Designing a minibinder for a YkvA family protein

The target is a YkvA family protein from Alteromonadales: MARKKQSPFSHTKTWQKLKQIKGLKQLTESALLLYSLILDGDTPKWVKAVCITAIAYLVFPTDSIPDALPALGYSDDLLCISTAIGAVTSHIQPHHKDQANDIFNQL

The starting binder is: KKKKKKKKKEKKKKLIEEVREQLETALETGGSGEEIMEVVVAAAKVIADDDDDEDIEAFAEAAVEVIAAAA

The two are predicted to dock like this:
Amino acid sequence: MARKKQSPFSHTKTWQKLKQIKGLKQLTESALLLYSLILDGDTPKWVKAVCITAIAYLVFPTDSIPDALPALGYSDDLLCISTAIGAVTSHIQPHHKDQANDIFNQL
Amino acid sequence: KKKKKKKKKEKKKKLIEEVREQLETALETGGSGEEIMEVVVAAAKVIADDDDDEDIEAFAEAAVEVIAAAA
């Protein structure tokens, strides 16, 4: 039982980050598309790995931008998320988009 | 067949370690999120070549660990 069971990926940290950046609509919606792929049991594992890594990049580093500021400090995160979406776009289905929208409305 | 699978698994573990080093270097040298993600995508596709879920999950864990450590 190696420490490989210790994964820093966390649904709780992901939700906390998404609530924090909710005012940045484009970034939040894009991240939720990747998150919906992670939640889907039919998503191929390599696709999930890509999505998980992109979400981890968004969650870390932890020095977050104050809520009142524009998304200037998140432009690199948007590049990461957009690159991941481009790589897995053929796996994104309408139900992933519906789920992402539903989650966004619950933030 | 089992010995061949063992050698292939060892090669994939070595690849995961090499990709981990590439990610660490890119993060240390100020690589963009796009550059980081391109490395991750390329590696994930190669590692997923034979549908071995354990290798892909190990890769994802390694990549997340590197990113978290660089934060």

All structures and binding effects described here are computed predictions, and none is an experimental finding.

1. Q: What do S32T and A60K do to the binder's affinity for the target? A: They sharply lower predicted affinity relative to the starting design, which is the reference until a variant beats it. Binder A60 originally rests against target A49, while binder loop residue S32 grazes target Y57 and D76. The variant has no reliable bound arrangement. A long, charged lysine may not fit alanine's space, though its effect cannot be separated from that of S32T.

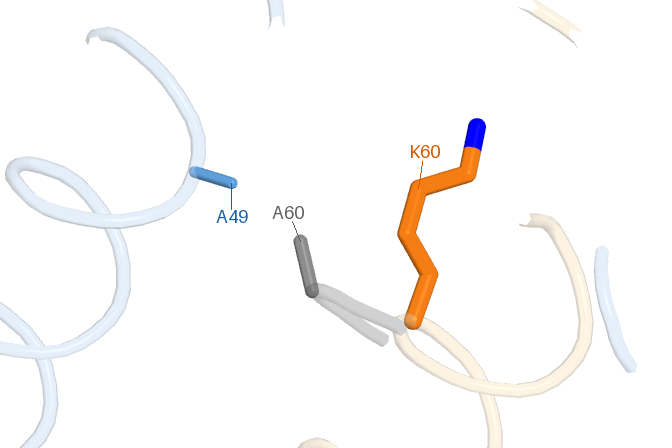
A60K is overlaid on the reference pose near target A49, with the old side chain gray, the new one orange and the target blue. Only one of the repeated predictions is pictured each time, with dashes for its possible hydrogen bonds; the text follows the consensus of the predictions, so the two can differ.

2. Q: Would the A60Y, A71I variant hurt the binder's grip on the target? A: Yes, it is predicted to weaken binding. Binder Y60 trades target A49 for P8, F9, I52 and T53, and hydrogen bonds to the F9 backbone. Binder residue 71 moves from target F60 to P61. These broader contacts do not explain the loss, although the large ring may be costly to accommodate.

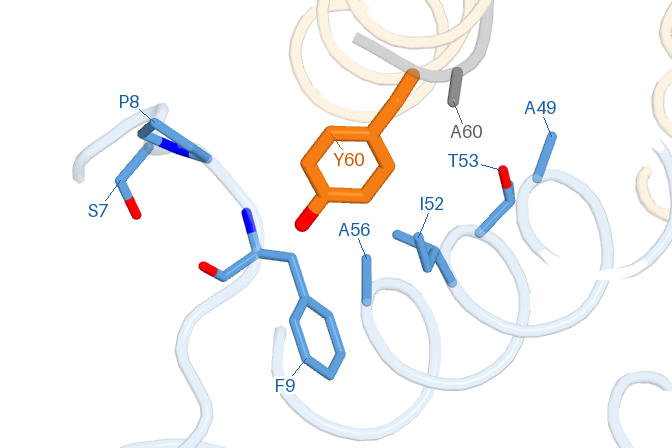
A60Y is shown with target P8, F9, A49, I52 and T53.

3. Q: Should I prioritize A68Y with A71F when choosing which binders to make? A: No, deprioritize it; predicted binding falls. Both binder alanines touch target F60. Their aromatic replacements keep that contact, and Y68 also reaches target A56. Nothing in the contacts explains the decline, but adding rings beside a target ring is evidently no guarantee of a gain.

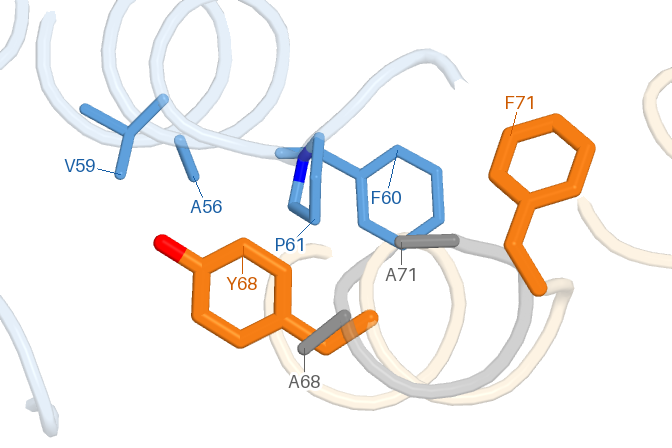
A68Y and A71F are shown with target A56, V59, F60 and P61.

4. Q: Suppose E34S, I36K, A48L and E65I were introduced. What would happen to binding? A: It is expected to weaken. Binder S34 replaces packing against target T83 with a hydrogen bond, and L48 stays on target W46. However, K36 gives up most of isoleucine's contact with target Y57, and I65 leaves target P8. The binder also shifts, gaining some contacts but pulling its D53 off target K45 and its A71 off target F60. No single substitution can be blamed.

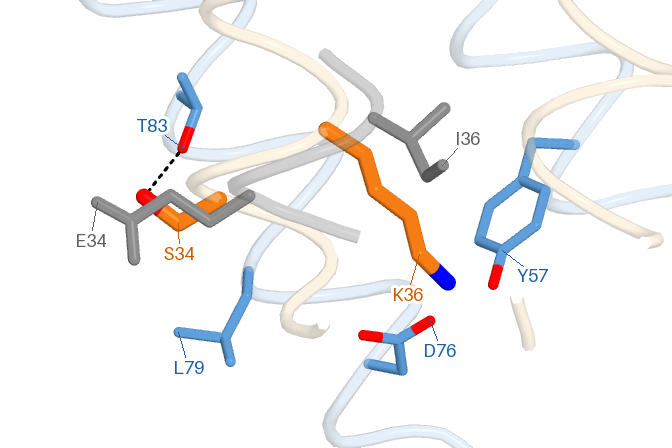
E34S and I36K are shown with target Y57, D76, L79 and T83.

5. Q: How would you characterize the impact of K13I, L27P, G33V and E34L on the bound state? A: The modelled complex is destabilized. Binder G33 hydrogen bonds through its backbone to target D76, whereas V33 only presses against D76 and C80. Binder L34 keeps target T83, and residue 13 stays outside the interface. As the pose shifts, binder I36 loses target Y57 and binder M37 loses target T53 and A54. Valine's bulk could be responsible, as could a proline disturbing the binder's first helix.

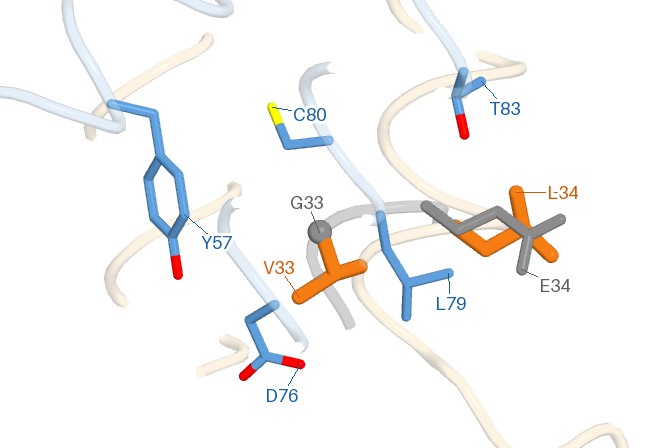
G33V and E34L are shown with target Y57, D76, C80 and T83.

6. Q: Would G33K, V41W, E57Y and I67W leave the binder binding any differently from the reference? A: Yes, far more weakly in the prediction, with no dependable placement. In the reference, binder G33 bonds to target D76, V41 sits against target V50 and A87, and I67 meets target Y57, while E57 only skims target K45. Every replacement is larger, so crowding is a plausible cause.

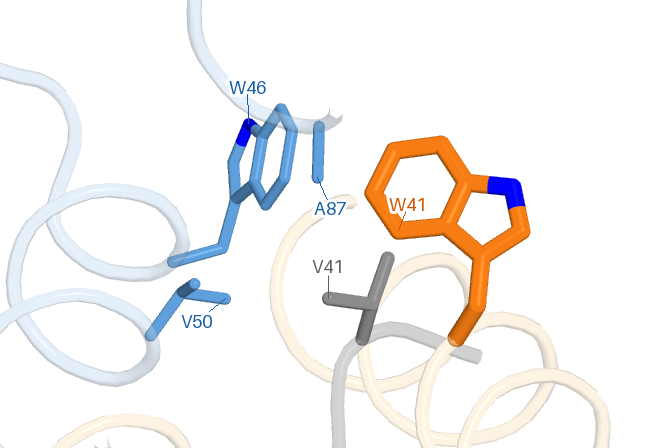
V41W is overlaid on the reference pose near target W46, V50 and A87.

7. Q: What do D53E and E61A do to affinity? A: Nothing meaningful; computed affinity holds steady, and the reference stays. Binder E53 preserves both the negative charge and the contact with target K45. Binder residue 61 goes from brushing target K5 and S7 to brushing P8, so there is probably little to lose.

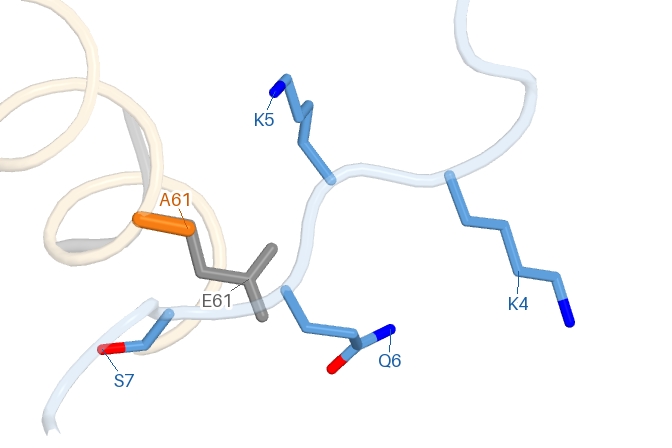
E61A is shown with target K4, K5, Q6 and S7.

8. Q: Would L27F, G33K, V40S and I67W hurt the binder's grip? A: Yes, predicted binding weakens greatly, and no convincing complex emerges. In the reference, binder V40 lies against target T53, and serine would offer less nonpolar surface there. The other substitutions add bulk near target Y57 and D76. G33K and I67W also appear in variant 6, which makes them suspects without isolating either.

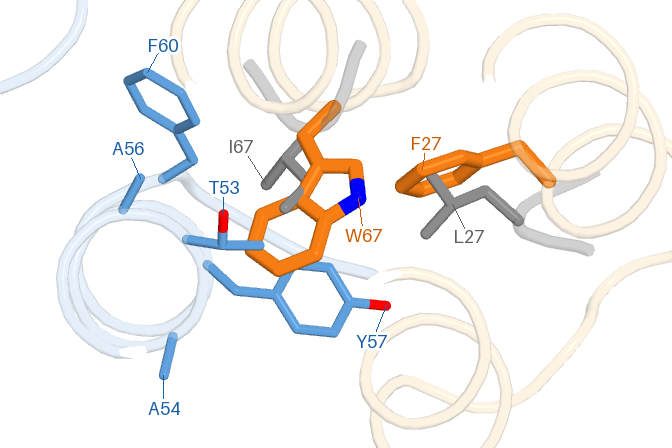
I67W and L27F are shown with target T53, A56, Y57 and F60.

9. Q: Should I prioritize E34R with E61Y? A: There is no particular reason to; predicted binding is about the same, so the reference stays. Binder residue 34 keeps its contact with target T83 despite the charge reversal, suggesting that charge matters little there. Binder Y61 turns a glancing contact into packing against target S7 and P8, with no net benefit for the pair.

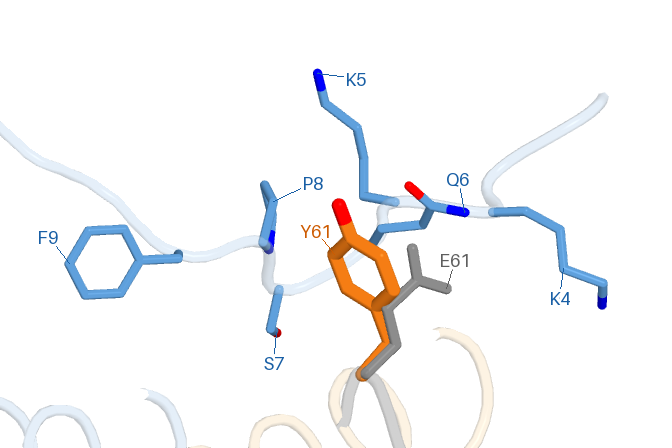
E61Y is shown with target K5, S7, P8 and F9.

10. Q: Suppose G33S, E61Q, I67V and A71L were introduced. What would happen to binding? A: It is expected to weaken severely, leaving the binder's placement uncertain. Serine adds a side chain where binder G33 approaches target D76, and valine shortens the one lying against target Y57. Either could matter, as might the larger leucine beside target F60. Binder position 61 seems less suspect, given variants 7 and 9.

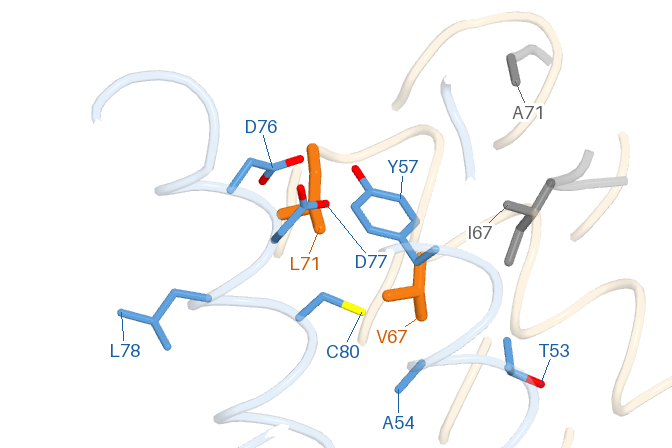
I67V and A71L are overlaid on the reference pose, with target T53, Y57, D76 and C80.

11. Q: How would you characterize the impact of I36L, M37V, V64I and E65D on the bound state? A: It is strongly destabilized in the prediction, with no trustworthy pose. In the reference, binder M37 spans target T53, A54, C80, T83 and A84, a reach that short, branched valine probably cannot match. The other substitutions look conservative, but they reshape side chains touching target Y57, A56 and P8, and may contribute.

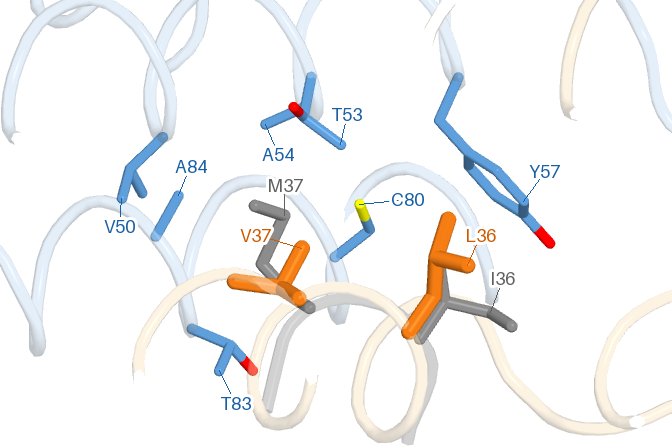
M37V and I36L are shown with target T53, A54, Y57, C80, T83 and A84.

12. Q: Would G31W, S32K, G33Y and E38N make binding any different from that of the reference? A: Yes, modelled binding is much weaker, and the binder finds no clear position. Its residues 31, 32 and 38 originally make only faint contact around target Y57, D76 and T83. Large side chains at the start of the binder's second helix may block the close approach of residue 33 to target D76.

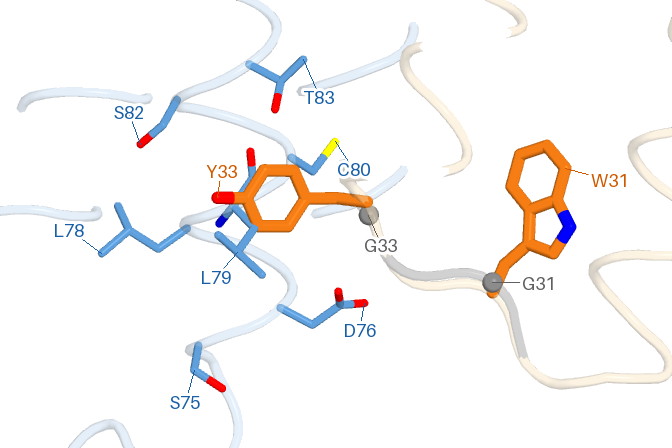
G33Y and G31W are overlaid on the reference pose near target D76, L79, C80 and T83.

13. Q: What do E61D and A62V do to affinity? A: They raise predicted affinity, and both are carried forward in a new reference. Where binder E61 only skims target K5 and S7, the shorter D61 settles against target P8 with the same charge. Binder residue 62 has no lasting target contact before or after. The P8 contact may help, but Y61 also reaches it in variant 9 without a gain, so an indirect effect of valine remains possible.

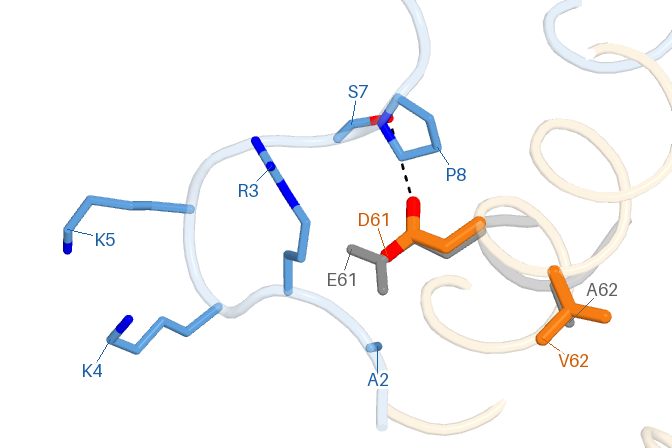
E61D and A62V are shown with target K4, K5, S7 and P8.

14. Q: Would K45Q with A63S hurt the binder's grip? A: No, binding is expected to hold steady, and the pair is not adopted. Binder Q45 leans on target W46 as the lysine does, suggesting that this contact needs no positive charge. Binder S63 meets target T53 more fully than alanine does, without an overall gain.

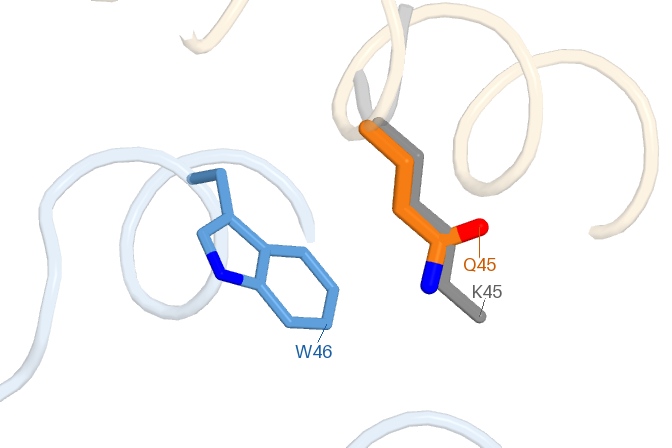
Binder K45Q is shown with target W46.

15. Q: Should I prioritize V41I with A44N? A: No; predicted binding falls steeply, and no credible complex forms. In the reference, binder V41 fits against target V50 and A87, while A44 lightly touches target W46 and V50. Both substitutions add volume at this nonpolar patch, and asparagine brings an amide that may lack hydrogen bond partners. Either could spoil the fit.

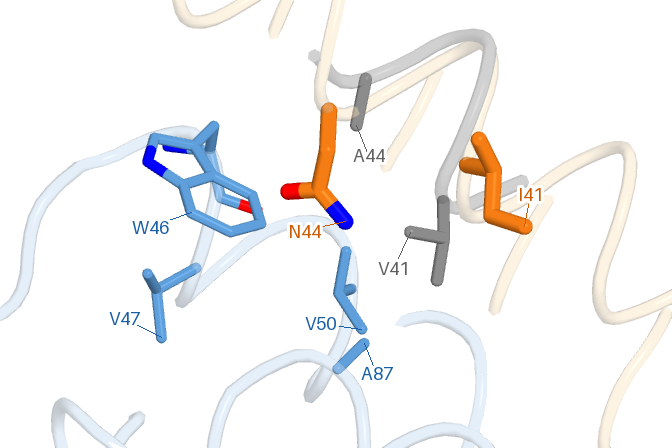
A44N and V41I are overlaid on the reference pose near target W46, V47, V50 and A87.

16. Q: Suppose K9R, A26I, E34R and A63S were introduced. What would happen to binding? A: It is predicted to improve, and all four join the reference. Binder R34 and S63 firm up light contacts with target T83 and T53, respectively. Binder I67 gains target F60, while I36 loses target Y57. Binder residues 9 and 26 remain off the interface. Since E34R and A63S each appear earlier in a neutral pair, the gain may depend on the combination or on changes within the binder.

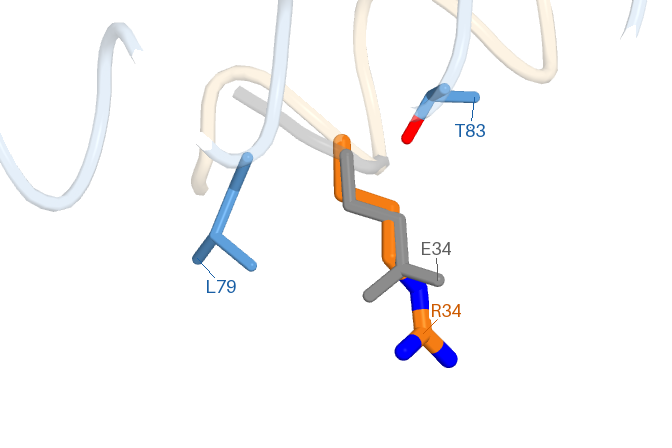
E34R is shown with target L79 and T83.

17. Q: How would you characterize the impact of S32H, G33S, D53H and I56N on the bound state? A: The modelled complex is greatly destabilized. Binder S33 hydrogen bonds to target D76 and C80 but lacks glycine's backbone bond to target Y57, and H32 makes no steady contact. Binder H53 loses the salt bridge to target K45, N56 loses isoleucine's packing against target W46 and A49, and I67 leaves target F60. These losses plausibly outweigh the new polar contacts.

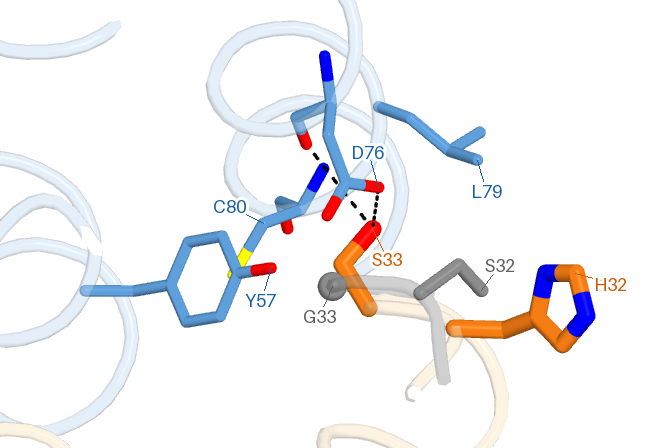
G33S and S32H are shown with target Y57, D76, L79 and C80.

The best design is variant 16, which carries K9R, A26I, E34R, E61D, A62V and A63S and is predicted to bind better than the start: KKKKKKKKREKKKKLIEEVREQLETILETGGSGREIMEVVVAAAKVIADDDDDEDIEAFADVSVEVIAAAA

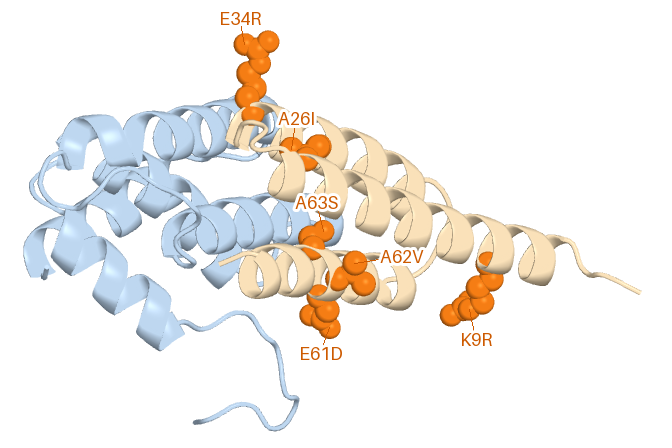
The final complex shows the target in pale blue and the binder in pale orange, with side chains that differ from the start as orange spheres.

The predictions favor a close-fitting, mostly nonpolar face on the binder's second and third helices. Flexible M37 spans the target surface around T53, A54 and C80, with compact binder V40 and V41 against target V50. Binder A44, A48 and I56 cover target W46, binder V64 meets target P8 and A56, and binder I67 meets target Y57 and F60.

Around that face, they favor glycine at binder position 33, whose backbone bonds to target Y57 and D76, and acidic residues at 53 and 57 to pair with target K45. The best design also places R34 on target T83, D61 on target P8 and S63 on target T53, though none is shown to help alone.

They disfavor adding any tested side chain at binder position 33, enlarging the alanines at 44, 60, 68 and 71, and resizing the central hydrophobic residues or making them polar. Every variant combines substitutions, so these preferences are inferences from groups of changes.